Designing a nanobody against a guanosine-3',5'-bis(diphosphate) 3'-pyrophosphohydrolase

The target is this enzyme from Alphaproteobacteria, or possibly one domain of it: MPEPVFTALKPGPPRLEETAALAGHLHAGQVDKAGQPYIGHLVRVSRHLLRLFPDATPDERHAAWLHDAVEDTATTPEDLRALGYSETVIAIVRAVTKTDAAISYAERIDLMAREAPLGALRVKLADLSDNSDPARLATLPPERAASLGARYRAAIARLTEELAARG

The starting binder is a nanobody (VHH) of 115 residues: QVQLQESGGGLVQAGGSLRLSCAVSGIIFSLYNLYWYRQAPGKQRELVAIIVSSDLTRYADSAKGRFTISRDNTKNTVYLQMDNLKPEDTAVYYCNAQRGKDRYWGQGTQVTVSS

Modelled complex:
Amino acid sequence: MPEPVFTALKPGPPRLEETAALAGHLHAGQVDKAGQPYIGHLVRVSRHLLRLFPDATPDERHAAWLHDAVEDTATTPEDLRALGYSETVIAIVRAVTKTDAAISYAERIDLMAREAPLGALRVKLADLSDNSDPARLATLPPERAASLGARYRAAIARLTEELAARG
Amino acid sequence: QVQLQESGGGLVQAGGSLRLSCAVSGIIFSLYNLYWYRQAPGKQRELVAIIVSSDLTRYADSAKGRFTISRDNTKNTVYLQMDNLKPEDTAVYYCNAQRGKDRYWGQGTQVTVSS
């Protein structure tokens, strides 16, 4: 009576565990600053999202797994749409994807605070929580760690302020 | 040099079947995600299917229940089995291999489905 669940012909929107597996494969061969597989960052960001926002929506949880897919892989927003991801997931991913615009990091964070959907602010805060981890910053020269730490703390403050203002 | 070569396209009547193949060289095939895209005249290229492991496949809504992607790592080949073909499946089909930011395209194979 049990049917195989792994079949290649299972239609419908992705389940969260399928998104996690996809993200791991899209980022395969990529490593973090400590030389560890990139998927570890995505796992920690997913955990931070739920820690910071216990009411995170399914779309926000999917977007957390995919938040670097467009930036760091050859995946496009159109690929995500074809795979069945909602326009909400795609909008969050677009909003957290760095563009080629010649603006500073602080300006990019301020633009996100002013214009991005709620879910993008939540996902970015989860991302910043992992990036600002003292253990991760300690892998860098001390002056660079201090500079990036200050940058991340300022970004966290700006986005937290915006979330409070939105209410 | 990375090369992807599609084959198996052709003319088929609606309701028929075709099996596309894409032979890949110049990469460590087992490390790459494999995709099929298609492009109909006057339309943007669209993703049809992805296989990232033997256990994980995803399909575009337009392909669900009719198409099956598979791979054979011993032959460095990815396949697309297309069943119950419809005229709207008429397109050039492209295979694609991806790892991180690297993405390689084949030259495409024409599939034409007549009424």

The site includes two largely helical parts of the target. One offers Glu18, Leu22, His25 and Leu26, followed by a loop from Ala28 to Gln30. The other runs from the acidic Glu71 and Asp72 through a loop at Ala74 to Asp79, Ala82 and Leu83. The target's Ala8 to Pro14 stretch completes the surface. Numbering is sequential along each chain and follows no antibody scheme.

The structures here are computed, so every effect on binding is a prediction and not a measurement. Each variant is built on the current lead, initially the starting nanobody, and compared with it. All mutations are in the binder.

1. The mutations are Arg58 to Phe in CDR2 and Gln98 to Arg in CDR3. Arg58 forms a salt bridge with target Glu18, lies against target Pro14 and Leu83, and hydrogen bonds to the target backbone at Gly12 and Leu83, as Gln98 does at Leu26. The predicted effect is positive, and this becomes the current lead. Phe58 rests on target Pro14, Glu18 and Leu22, while Arg98 pairs with target Asp79 and bonds to the backbone of target Ala74. The nanobody shifts, bringing its Ile50 onto target Leu83 and its Asp61 to the target backbone at Gly12 and Ala82. A ring on a mostly nonpolar patch and a cation beside an acid could both help.

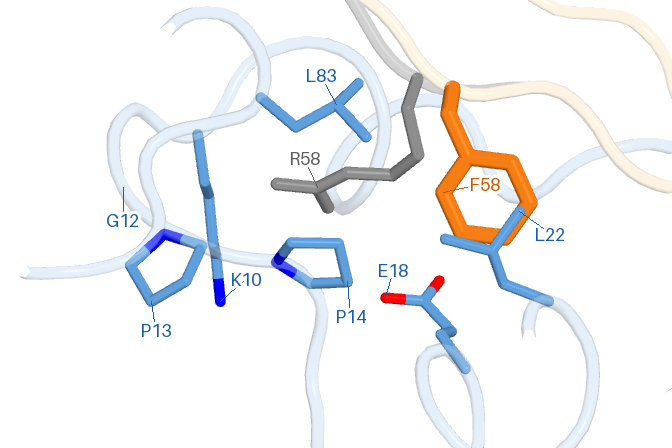
Arg58 to Phe, with the old side chain in gray, the new one in orange, and target residues including Pro14, Glu18 and Leu22 in blue. In every panel, a dashed line is a polar contact in that particular model; the text goes by what most predictions agree on, which may be fewer bonds.

2. This variant combines Tyr59 to Arg with Gly100 to Phe. Tyr59 only grazes target Ala82 and Leu83, and Gly100 shares a backbone hydrogen bond with target Ala74. The predicted effect is strongly negative. Arg59 reaches target Leu9, and Phe100 keeps the backbone bond while covering target Ala28 to Gln30, but binder Lys64 loses its bond to target Lys10. Bulk at position 100 may be costly, though the contacts do not explain so large a drop.

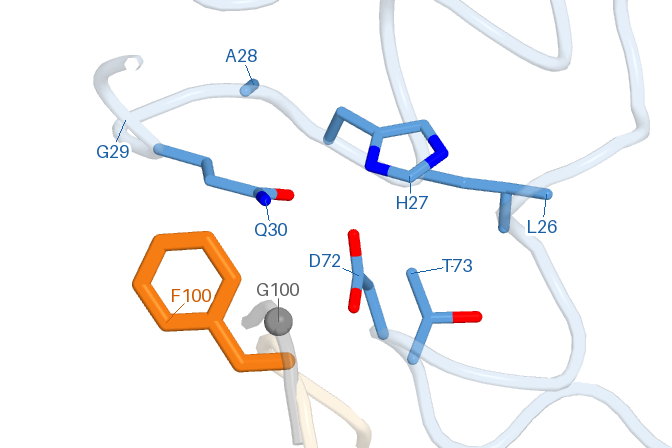
Gly100 to Phe, shown with target Ala28, Gly29, Gln30 and their neighbors.

3. Gly100 to Ser comes with Lys101 to Arg. Gly100 bonds to the target backbone at Ala74, and Lys101 does so at Glu71 while lying along target Asp72 and Thr73. Here the predicted effect is negative, so the lead stands. Ser100 gains a hydrogen bond to target Gln30 and Arg101 a salt bridge to target Asp72, while binder Leu56 leaves target Ala21. Perhaps glycine's backbone freedom is worth more than these polar contacts, which must compete with water.

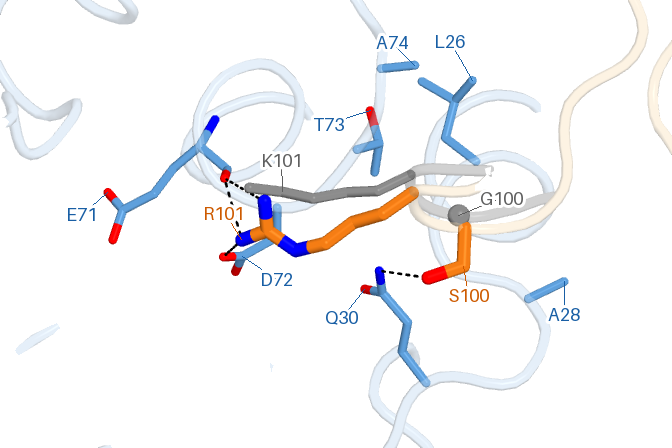
Gly100 to Ser and Lys101 to Arg near target Gln30, Glu71, Asp72 and Ala74.

4. Tyr35 to Arg in CDR1 is paired with Tyr59 to Val. Both tyrosines make only faint contact, Tyr35 with target Leu26 and Tyr59 with target Ala82 and Leu83. The pair has a large negative predicted effect. No reliable binding geometry emerges, so there are no new contacts to read. One possibility is that a charge sits poorly beside the nonpolar target Leu26.

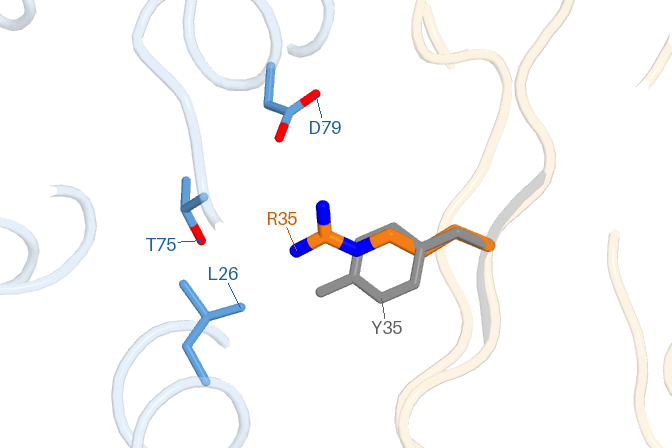
Tyr35 to Arg, overlaid on the earlier design's pose, with target Leu26, Thr75 and Asp79.

5. The changes are Tyr35 to Arg, Phe58 to His, Tyr59 to Phe and Arg98 to Glu. The tyrosines are marginal contacts, whereas Phe58 covers target Pro14, Glu18 and Leu22 and Arg98 holds target Ala74 and Asp79. The predicted effect is sharply negative. The nanobody cannot be placed with confidence. Glu98 would plausibly repel target Asp79, but any of the four could contribute.

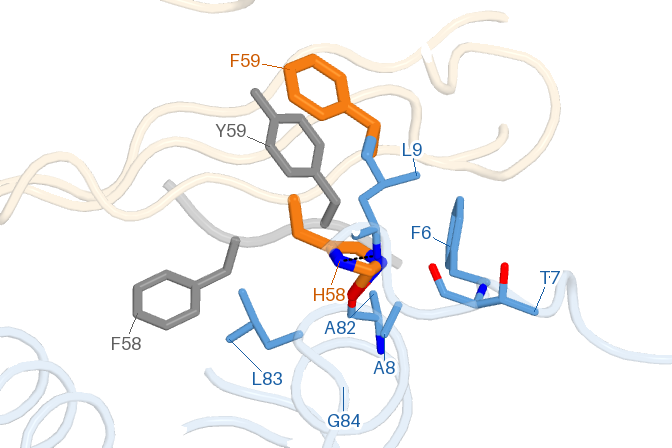
Phe58 to His and Tyr59 to Phe, with target Phe6 to Leu9 and Ala82 to Gly84.

6. Val52 to Thr and Tyr59 to Leu both fall in CDR2. Val52 sits against target His25, and Tyr59 skims target Ala82 and Leu83. With a positive predicted effect, this variant takes over as the current lead. Thr52 stays on target His25, and Leu59 just brushes target Leu83. Binder Ser53 and Ser54 now hydrogen bond to that histidine, and binder Arg99 meets target Ala28, although binder Leu56 loosens from target Ala21. The loop may be settling better around the histidine, through either mutation.

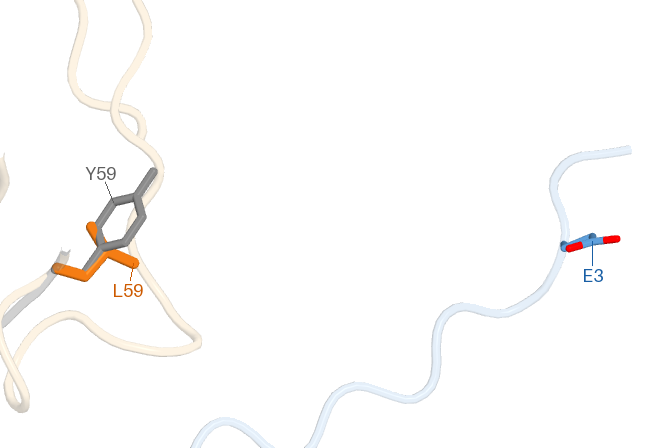
Tyr59 to Leu, with target Glu3.

7. Ser53 to Thr and Ser54 to Asp replace the serines that bond to target His25. The predicted effect is about neutral, and neither is kept. Asp54 both bonds to and leans on the histidine, while Thr53 hardly reaches it, so a gain and a loss may cancel.

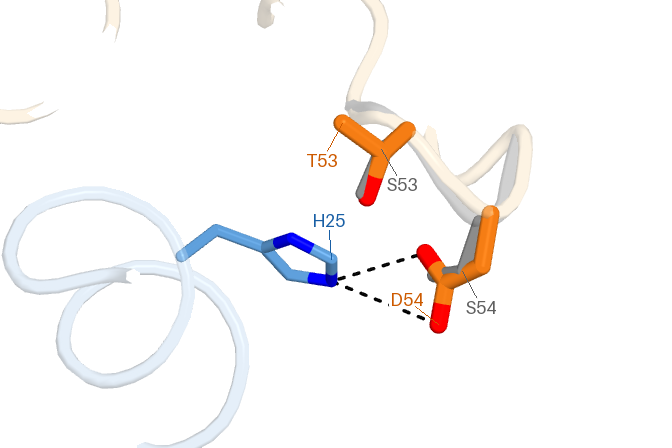
Ser53 to Thr and Ser54 to Asp beside target His25.

8. Thr52 to Asp is tried with Phe58 to Val. Thr52 contacts target His25, and Phe58 spans target Pro14, Glu18 and Leu22. The result is a strongly negative predicted effect, with no dependable model of the complex. Valine is probably too short to replace the ring, and partly burying an aspartate may add a penalty.

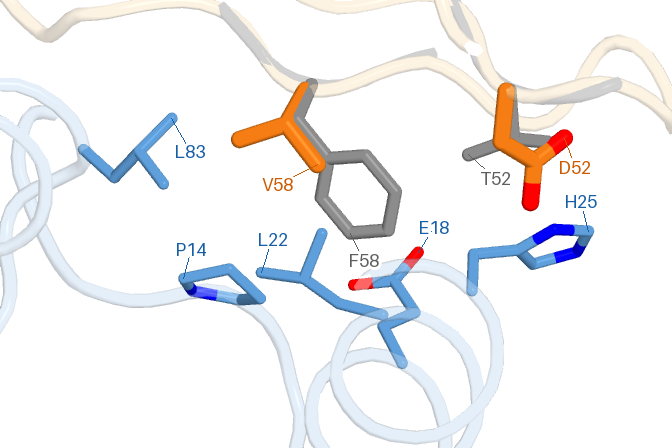
Phe58 to Val and Thr52 to Asp, superimposed on the earlier design's pose, with target Pro14, Glu18, Leu22 and His25.

9. Ile28 to Thr in CDR1 and Asp55 to Ser in CDR2 alter residues with no lasting target contact. Predicted binding is essentially unchanged, and the lead stays. The replacements do not engage the target either, which likely explains the indifference.

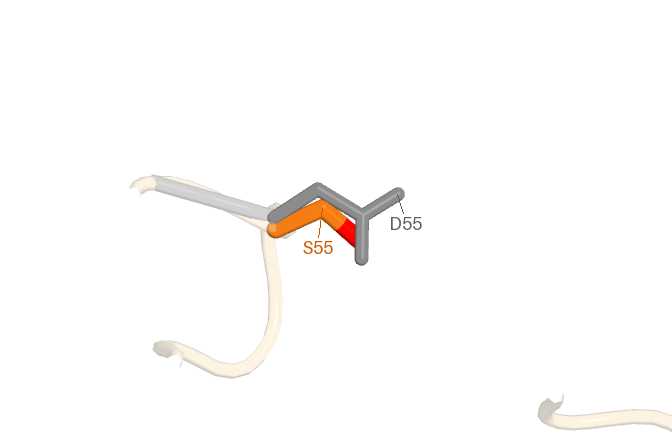
Asp55 to Ser, with no target residue near enough to draw.

10. This variant carries Ile50 to Gln, Phe58 to Tyr, Arg99 to Lys and Gly100 to Val. Ile50 rests on target Leu83, Phe58 on the patch around target Leu22, and Arg99 on target Ala28, while Gly100 lightly touches the target loops around Ala28 and Ala74. The predicted effect is heavily negative. The nanobody docks differently, with Gln50 and Tyr58 at target Met1, Lys99 disengaged, and Val100 near target Val70 and Pro77. Making two nonpolar contacts more polar may undermine the original arrangement, as may filling position 100.

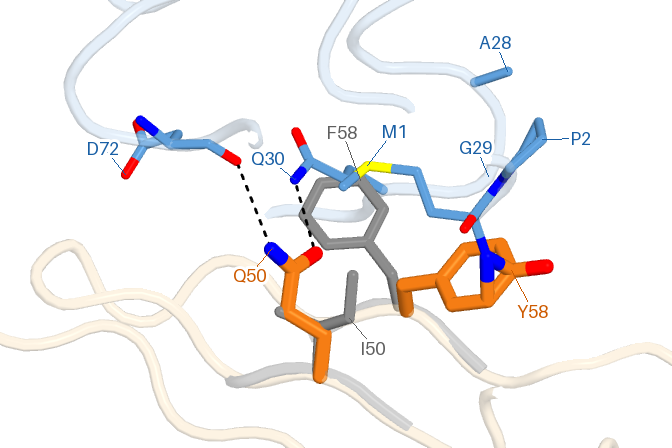
Phe58 to Tyr and Ile50 to Gln, with the old binder laid onto the new pose, near target Met1, Gly29 and Gln30.

11. Ser53 to Asn, Leu56 to Gly, Phe58 to Leu and Arg98 to Lys arrive together. Ser53 bonds to target His25, Leu56 grazes target Ala21 and His25, Phe58 covers the patch around target Leu22, and Arg98 engages target Ala74 and Asp79. Their predicted effect is strongly negative, and the docking is too uncertain to interpret. Leucine keeps the hydrophobicity and lysine the charge, so shape may matter too, though the other two mutations could be responsible.

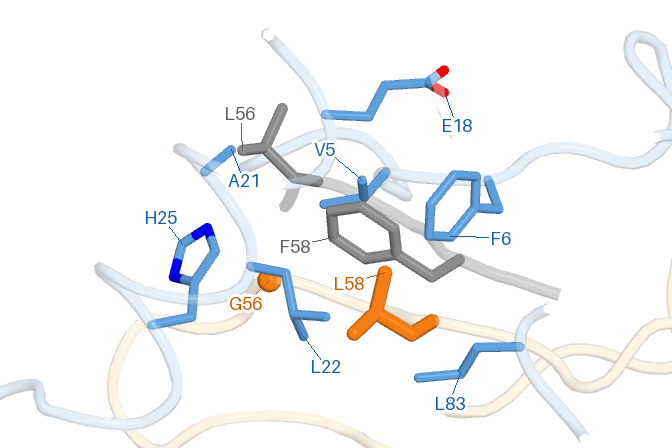
Phe58 to Leu and Leu56 to Gly, with target residues including Glu18, Ala21, Leu22 and His25.

12. Phe58 to Ile accompanies Arg99 to His. The ring lies on target Pro14, Glu18 and Leu22, and the arginine on target Ala28. The predicted effect is negative by a wide margin. His99 retains its contact and binder Leu56 regains target Ala21, but Ile58 touches target Leu22 and Leu83, giving up Pro14 and Glu18. This suggests that a branched side chain cannot match the reach of a flat ring.

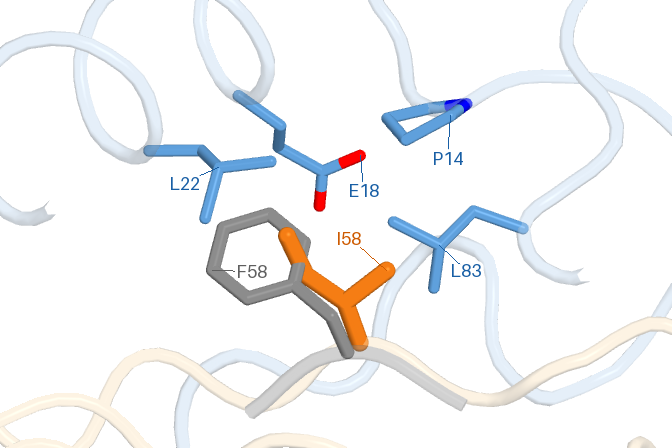
Phe58 to Ile among target Pro14, Glu18, Leu22 and Leu83.

13. The mutations are Ile50 to Leu and Lys101 to Tyr. Ile50 contacts target Leu83, and Lys101 runs along target Glu71 to Thr73. A large negative predicted effect follows. Leu50 adds target Leu22 and Tyr101 adds a hydrogen bond to target Asp72, while binder Arg99 loses target Ala28. Removing a positive charge beside the target's acids is a plausible cause, but it is not isolated.

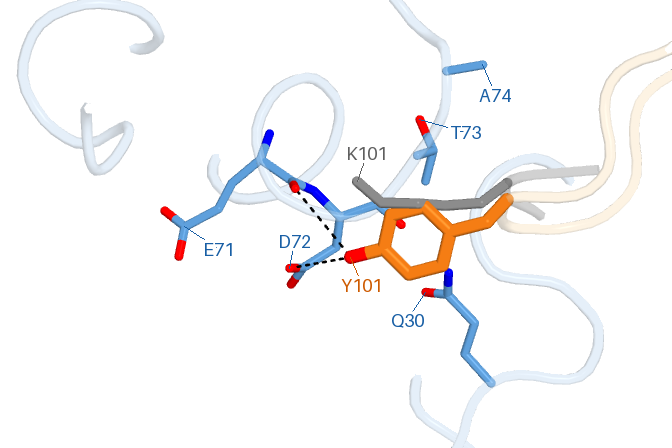
Lys101 to Tyr, with target Gln30 and Glu71 to Ala74.

14. Tyr35 to Met, Leu56 to Phe, Phe58 to Tyr and Gly100 to Tyr are combined. Phe58 sits on target Pro14, Glu18 and Leu22, and the other three touch the target only lightly. The predicted effect is very negative. Met35 has no steady partner, Phe56 meets target Ala21 and His25, and Tyr100 bonds along the target backbone from Ala28 to Gln30. Tyr58 gains bonds to the target backbone but leaves target Pro14, and binder Ser53 and Arg99 lose their contacts. The larger side chains may make new contacts at the expense of overall fit.

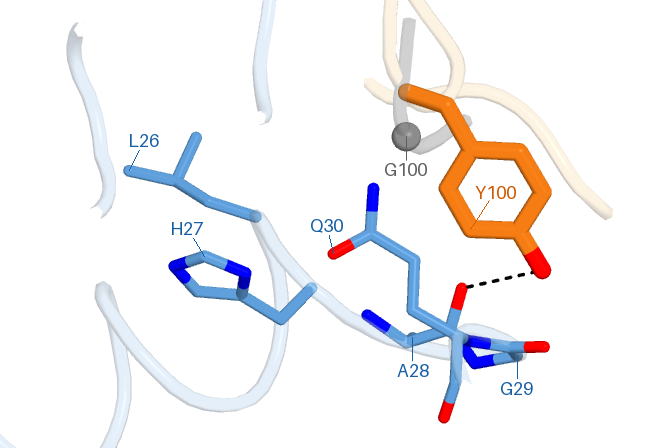
Gly100 to Tyr beside target Leu26 to Gln30.

15. This variant has Leu31 to Ile, Ser54 to Asp, Asp102 to Thr and Arg103 to Gln. Ser54 bonds to target His25, Arg103 skims target Ala74, and the other two have no persistent contact. The predicted effect is positive, making this the current lead. Asp54 bonds to and presses against target His25, Gln103 settles on target Ala74, and Ile31 and Thr102 stay free. Binder Ser53 loses its bond to target His25, and binder Arg98 its bond to target Ala74. Since Asp54 brings no net gain in variant 7, the source of the improvement is unclear.

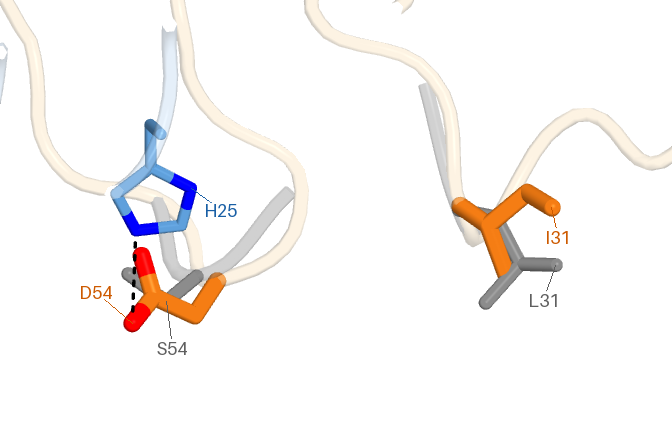
Ser54 to Asp and Leu31 to Ile, with target His25.

The best design overall carries the mutations of variants 1, 6 and 15, has a confidently modeled interface, and is predicted to be far better than the start: QVQLQESGGGLVQAGGSLRLSCAVSGIIFSIYNLYWYRQAPGKQRELVAIITSDDLTFLADSAKGRFTISRDNTKNTVYLQMDNLKPEDTAVYYCNARRGKTQYWGQGTQVTVSS

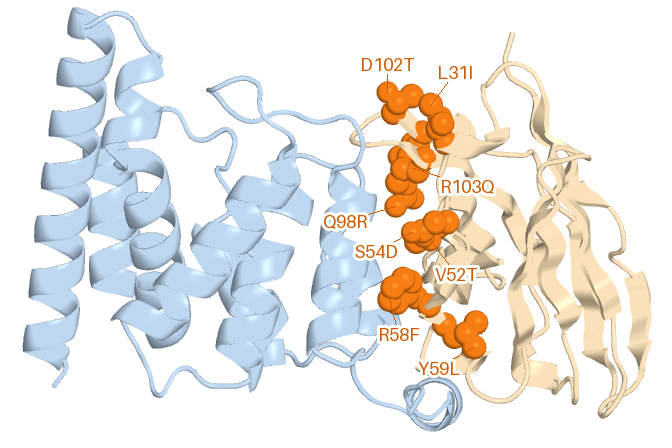
The whole final complex, with the target pale blue, the binder pale orange, and side chains that differ from the start as orange spheres.

The predictions favor a binder with Phe58 across target Pro14, Glu18 and Leu22, and nonpolar Leu47 and Ile50 on target Leu83. Target Asp79 is met by the charge of binder Arg98 and a hydrogen bond from binder Tyr37. Target His25 suits compact polar partners, here binder Asn33, Thr52 and Asp54. In CDR3, the favored pattern is Arg99 on target Ala28, a small Gly100 at target Ala74, and a positive Lys101 beside target Glu71 and Asp72. The binder's framework adds Asp61 and Lys64, which bond to the target backbone at Gly12.

The predictions argue against replacing binder Phe58, adding a side chain at position 100, changing Ile50, Arg98 or Lys101, or placing a charge at position 35 or 52. Each of these is tested only alongside other mutations, so they are patterns and not isolated effects. Extra contacts alone are a poor guide on this target, since several variants gain them while predicted binding falls.